# Interface mutations in a minibinder for 5-hmdU DNA kinase

Target, 5-hmdU DNA kinase: MAKQRVINIRGTSGSGKSTLIRRLVELYPEKEPVHVPDRKQPLFYKLRGDGLLPLSLLGHYETACGGCDTIPSMDRIYELVRERLAEGDSVLYEGLLISAEVNRAVALHTDGFDLTVVRLNTPLELCVDSVNQRRWAKNPDKPGVNPKNTEAKFKQTLATCKKLDAAGIPVVEADRDGAFHAIKQLLEA

Starting minibinder, 89 residues: QELSEEDRLMEQHRRAMRRLFSNLGEISEAKLREFLADFRATFPGIPLTRESFKRNGELSADLERFDSDDLAFLRRLLYGLGATEEDFR

Co-folded model of the target and the binder:
Amino acid sequence: MAKQRVINIRGTSGSGKSTLIRRLVELYPEKEPVHVPDRKQPLFYKLRGDGLLPLSLLGHYETACGGCDTIPSMDRIYELVRERLAEGDSVLYEGLLISAEVNRAVALHTDGFDLTVVRLNTPLELCVDSVNQRRWAKNPDKPGVNPKNTEAKFKQTLATCKKLDAAGIPVVEADRDGAFHAIKQLLEA
Amino acid sequence: QELSEEDRLMEQHRRAMRRLFSNLGEISEAKLREFLADFRATFPGIPLTRESFKRNGELSADLERFDSDDLAFLRRLLYGLGATEEDFR
């Protein structure tokens, strides 16, 4: 039986999700963007490499906004997860609103899919610092972000991961390097 | 003068909000209530009300502190009110 994984990365703004994605993509020598009608950027990427599970990375990473935040609805995101699993791929996905979602992730688990959630445990103050650093690199004269907004997302992500853990879904809490290695092991054929 | 990507995204979001505000009577009370509740949970420092929504300009200072991630959250909430991908081209 071919092994398939569903891997969901969660974390607030500034936690390092994009850096982690870029590092994981580097494991795969073949990256095929897949387009659909009425969408300029790819809907997902097919990733292929020897010794690695065939993988679909959802959303696109061609502009500043990336991942599943580029897909208009949560229902469409989870429909796409199931479509790619039906085609024989493992699935890797992340998004800011995905990090706040519980019920659709639980449904994948109860339907028997091998879901692992990886929460980036970057401390909140470092998340705020990272967000402001990126912002000021491009717009040095702007005021910093409202840290209450970052805190709200941080708390929401932590709370949803606790609910997923309570539902019996594996939740791996790690820093950026730990998350990379955990996901790499899951993707090894 | 070229706008930064954050400024361009910001302007797209202001335009979408203005369009939805102009059609507020076409938005169901249930959708508006849900949007306001979700907005408050997402952006607790900004007490958005139906009246604040009408006064789109009063959000300008608060929106100035939004980064691209904050705008992505706002965008998803605006889709629930009837925004489309065309609003964010």

The site on the target combines a hydrophobic patch at L96, L97 and A100, a loop spanning K142 to N146, and helices carrying V131, R135, N149 and K153. All structures and binding outcomes here come from computation, not measurement.

Each mutant is built from and compared with the parent, the best design so far. From here on, residues belong to the binder unless marked as the target's.

## 1. D69N and Y79W

Once D69N and Y79W are introduced, the predicted interaction weakens. In the parent, D69 hydrogen-bonds to target S13 and forms a salt bridge with target R134, while Y79, further along helix 5, rests against target P72. The mutant cannot be placed reliably, so the cause stays open. The parent stands.

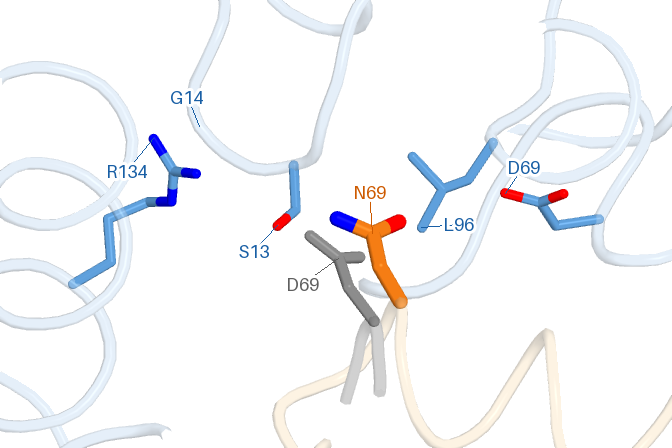
D69N beside target S13, L96 and R134, with the old side chain gray, the new one orange and target residues blue. Here and below, any dashes link polar atoms that lie close in one sampled model; the discussion ignores those that don't recur across predictions.

## 2. T42W and F66M

Introduce T42W and F66M and the result is an improvement in predicted binding. T42 in helix 2 only grazes target N149 and A152, whereas W42 lies against target A100 and Q156. Loop position 66 keeps its backbone hydrogen bond to target R135. The large indole plausibly covers surface that threonine cannot reach, though its effect is not isolated. Both mutations carry forward.

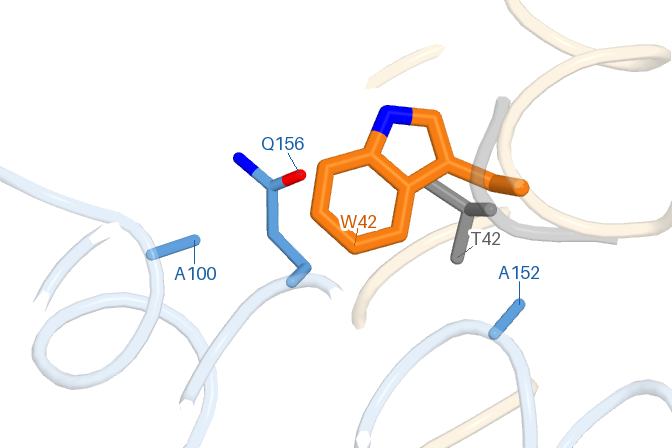
T42W with target A100, A152 and Q156.

## 3. E5M and D67V

For E5M with D67V, predicted affinity is far lower than the parent's. E5 in helix 1 merely brushes target C65, while loop residue D67 contacts target V131 and pairs with target K153. Both acids become hydrophobic, but without a dependable model of the complex, neither change can be blamed. Neither is kept.

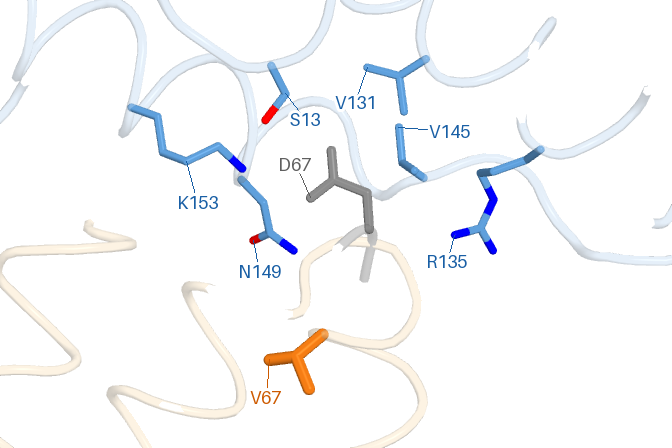
D67V laid onto the parent's pose, near target V131, V145 and K153.

## 4. M10W

Once M10W is in place, the modelled interaction weakens. M10 in helix 1 just reaches target K142; W10 finds no lasting contact, and F73 loses its packing against target K153. The bulkier ring may disturb the binder's seating while adding no interface of its own. The parent keeps M10.

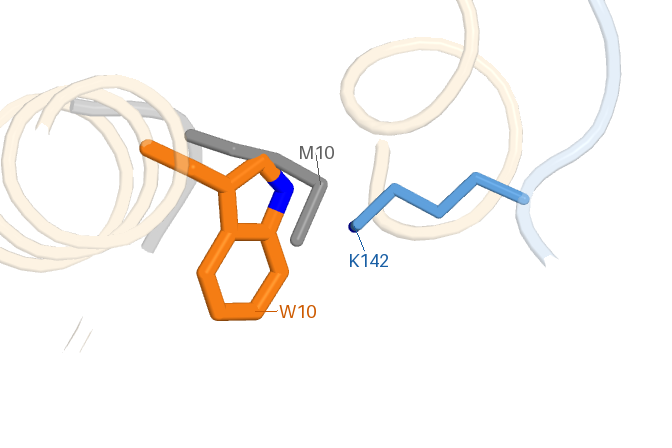
M10W with target K142.

## 5. D67N

Introduce D67N and predicted binding hardly shifts. The amide gives up the salt bridge to target K153, stays against target V131 and adds target V145, which R65 stops packing against. R76 and Y79 gain contacts around target P72. A charge at 67 thus appears dispensable, although the new contacts may offset its loss. The parent is retained.

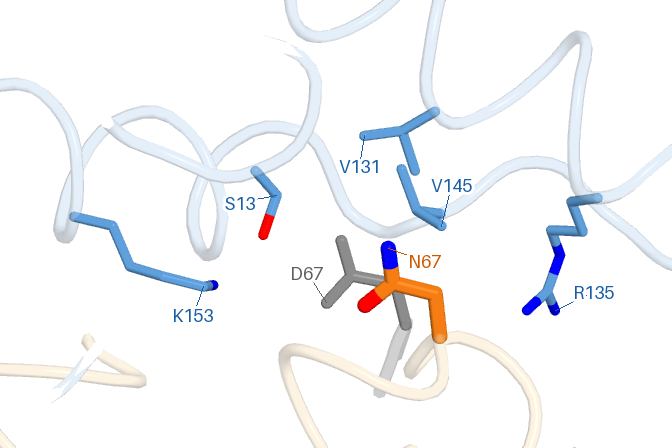
D67N among target V131, V145 and K153.

## 6. F53I and R76H

With F53I and R76H, computed affinity is higher than the parent's. Position 53 in helix 3 has no persistent target contact before or after, and position 76 in helix 5 leans on target L97 either way. A mostly neutral histidine may suit that leucine better than arginine does, but the contacts do not explain the gain. Both mutations join the parent.

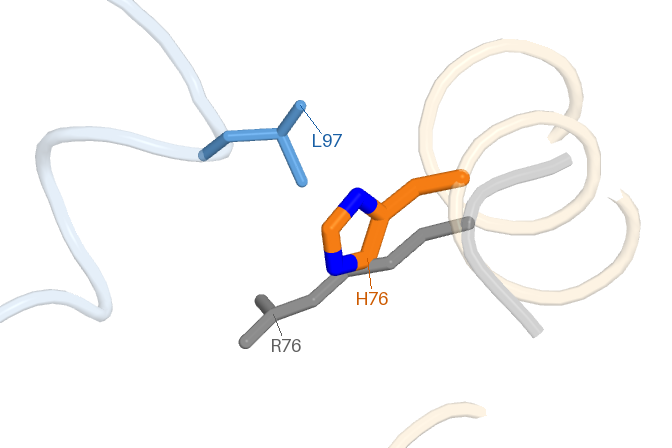
R76H beside target L97.

## 7. F43V and D70M

Once F43V and D70M are introduced, the predicted interaction weakens sharply. Loop residue F43 sits against target N149, which the shorter valine scarcely reaches. In helix 5, M70 adds contact with target L96 but forfeits the salt bridge from D70 to target K153. Lost aromatic packing, lost charge pairing or both could be responsible. The pair is dropped.

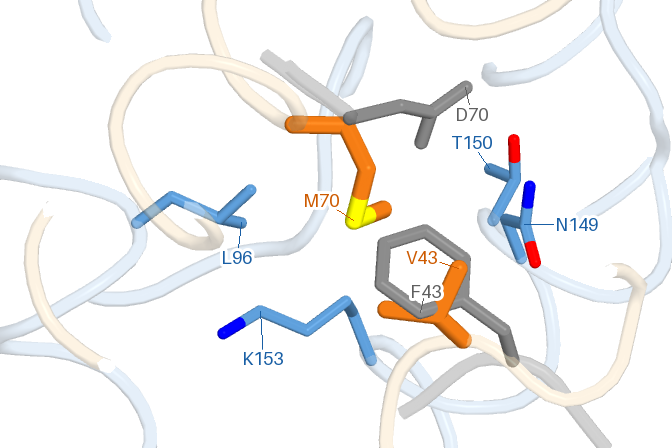
D70M and F43V with target L96, N149 and K153.

## 8. D7Y

Introduce D7Y and what follows is a steep decline in predicted binding. D7 in helix 1 forms a salt bridge with target K142, while Y7 holds no stable contact. E64 also loses its bridge to that lysine, and R65 loses contacts with target V145 and N146. The aspartate probably helps hold this target loop against the binder, and it stays.

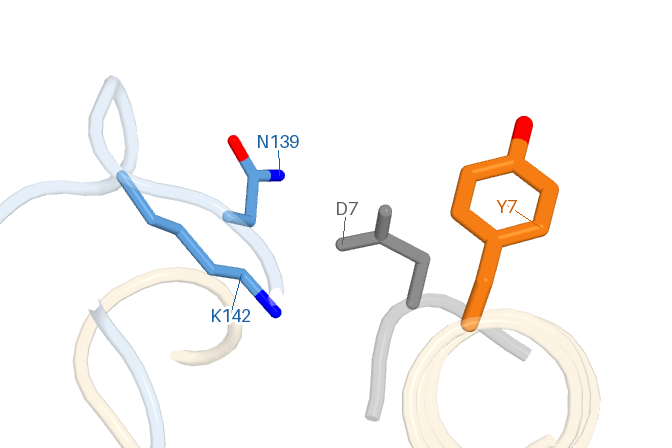
D7Y with target N139 and K142.

## 9. E6R and D67M

For E6R with D67M, expected affinity falls far below the parent's. E6 in helix 1 pairs with target R135, and D67 lies against target V131 and V145. Arginine at 6 would face another positive charge, so repulsion is plausible, but the mutant's placement is uncertain and D67M may contribute. The parent is unchanged.

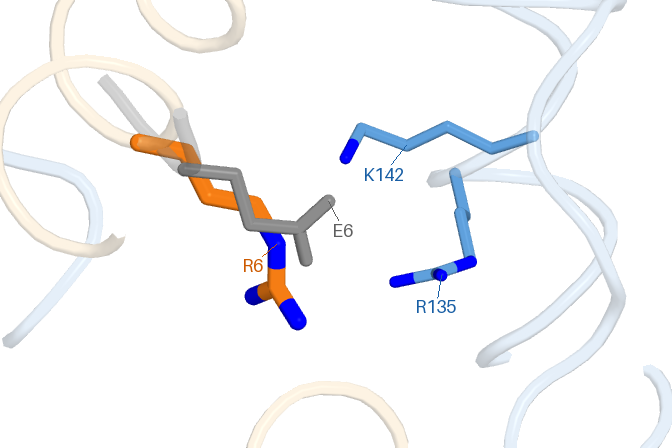
E6R superimposed on the parent's pose, near target R135 and K142.

## 10. D67P

Once D67P is introduced, the predicted interaction strengthens. Proline touches target V131 and V145, as aspartate does. Elsewhere, E5 gains a hydrogen bond to target T63, and W42 and F43 gain contacts with target K153, while E64, R65 and D70 give up some of theirs. The nonpolar ring likely suits the valines and may stiffen the loop before helix 5. D67P carries forward.

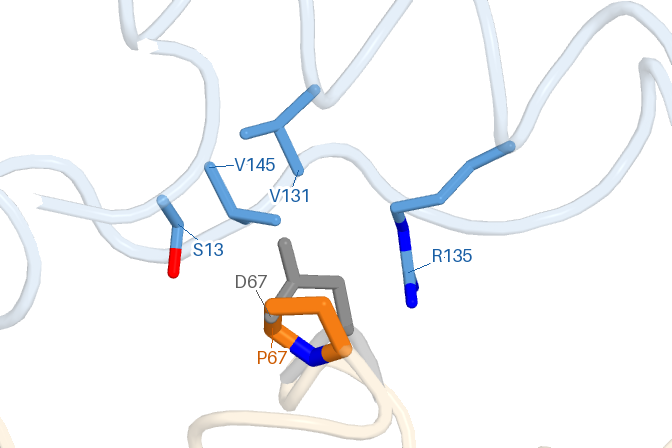
D67P with target V131, R135 and V145.

## 11. R65N and D70M

Introduce R65N and D70M and modelled binding drops a long way. R65 in helix 4 lies along target P143, V145 and N146 and hydrogen-bonds to the backbone of target G144 and V145. The shorter N65 bonds instead to target R135, whose salbridge with E6 disappears. M70 packs more widely but cannot pair with the charge on target K153. The extra packing seems a poor exchange for these polar contacts, though the two effects are inseparable here. Both mutations are discarded.

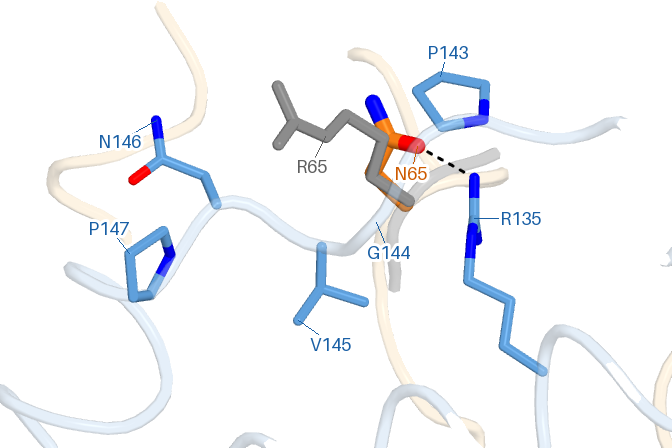
R65N with target R135 and P143 through P147.

## 12. F43A and S68R

The mutant carrying F43A and S68R has far lower predicted affinity than the parent. Alanine removes the ring that meets target N149 and K153, and arginine puts a long, charged chain where S68 of helix 5 fits against target C65. Lost packing or crowding could matter, but no trustworthy pose emerges to distinguish them. The parent stands.

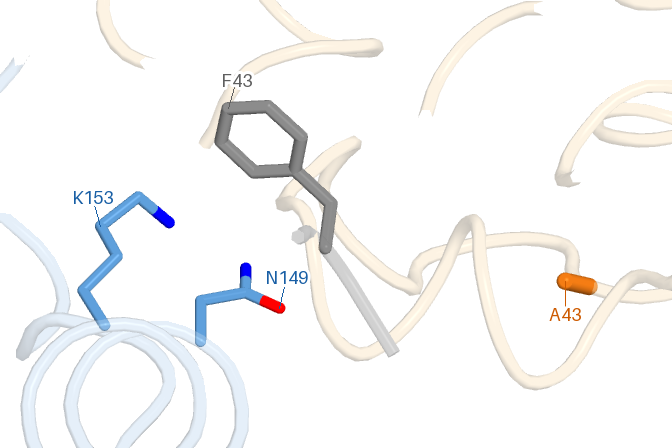
F43A laid onto the parent's pose, with target N149 and K153.

## 13. E64L and S68T

Once E64L and S68T are made, the computed interaction weakens greatly. L64 in helix 4 keeps the backbone hydrogen bond to target R135 but loses target P143, and T68 no longer holds target C65. R65 also loses its bond to the backbone of target V145. Either mutation may shift the binder against the target's loops. Neither carries forward.

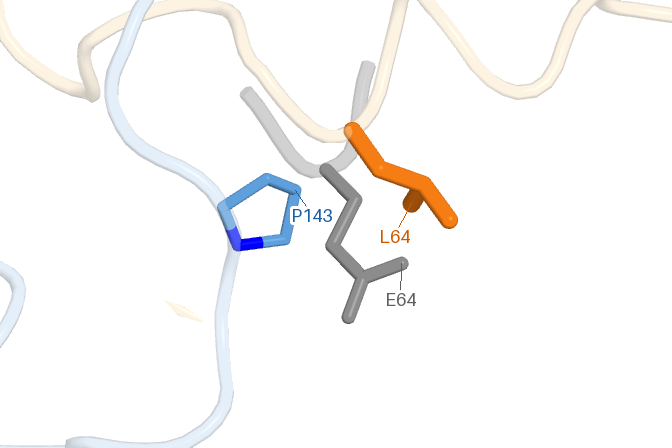
E64L beside target P143.

## 14. Q1F and D69R

Introduce Q1F and D69R and there is no clear shift in predicted binding. Position 1 makes no sustained contact in either form. Binder D69 bonds to target S13 and touches target L96, but lies near the target's own D69, a like charge. R69 instead forms salt bridges with target D69 and E94 and hydrogen bonds with target S18 and G66, while approaching the positive target K17. Each charge seems to bring both attraction and repulsion. The parent is retained.

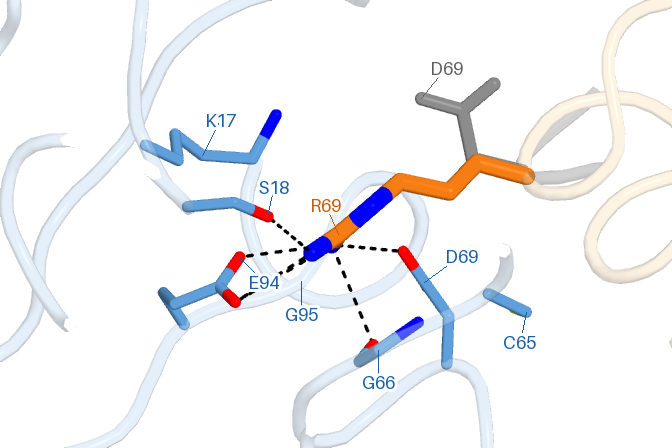
Binder D69R among target K17, S18, G66, D69 and E94.

## 15. R65F and D69N

For R65F with D69N, predicted affinity is far below the parent's. A phenyl ring cannot reproduce the hydrogen bonds from R65 to the backbone of target G144 and V145, and N69 neutralizes the side chain that meets target S13. Losing hold of the target loop is a plausible cause, but the change is not isolated and the bound arrangement is unresolved. Neither mutation is kept.

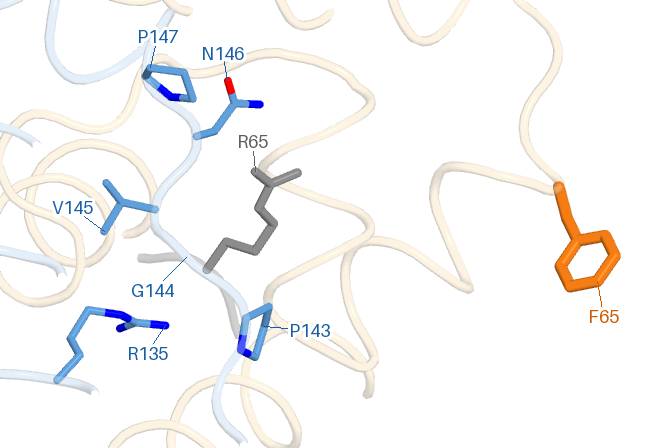
R65F superimposed on the parent's pose, with target R135 and P143 through P147.

## 16. E6G and S68V

Once E6G and S68V are introduced, the predicted interaction becomes much weaker. G6 loses the salt bridge to target R135, V68 loses contact with target C65, and binder D69 trades its bond to target S13 for a bridge to target R134. Either loss may matter, and glycine could also loosen helix 1. The parent is unchanged.

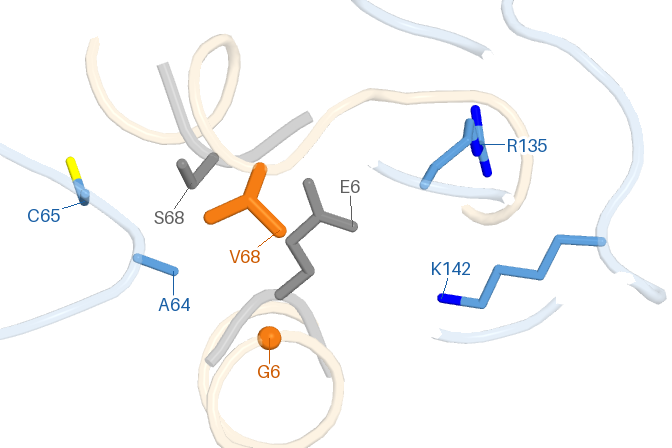
E6G and S68V with target A64, C65, R135 and K142.

## The resulting design

The best design overall is mutant 10, which carries T42W, F53I, F66M, D67P and R76H and is predicted to bind far better than the start.

Final sequence: QELSEEDRLMEQHRRAMRRLFSNLGEISEAKLREFLADFRAWFPGIPLTRESIKRNGELSADLERMPSDDLAFLRHLLYGLGATEEDFR

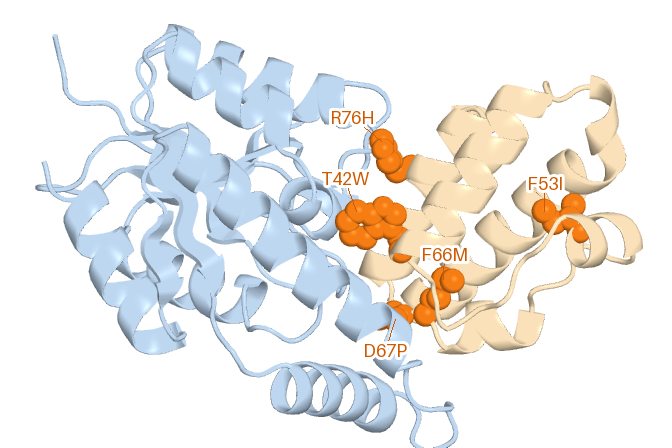
The final complex, with the target pale blue, the binder pale orange and side chains that differ from the start as orange spheres.

## What the predictions favor

The predictions favor acidic side chains facing the target's basic ones: D7 with target K142, E6 with target R135 and D70 with target K153. They also favor arginine at 65, long enough to lie along the target loop and bond to its backbone. Among these, only D7 is tested alone.

For packing, the favored residues are proline at 67 against target V131 and V145, and aromatics at 42 and 43 against the target helix bearing N149, K153 and Q156. Glutamate at 64, a small serine at 68 and histidine at 76 accompany the best predicted binding, although their support, like that for the aromatics, comes from paired mutations. Position 67 needs no charge, and binder position 69 can tolerate a charge reversal that finds new partners.

The predictions argue against tryptophan at 10, smaller side chains at 43, larger ones at 68, and replacing R65 or the acids at 6, 7 and 70. They favor added hydrophobic contact where it leaves those polar anchors in place.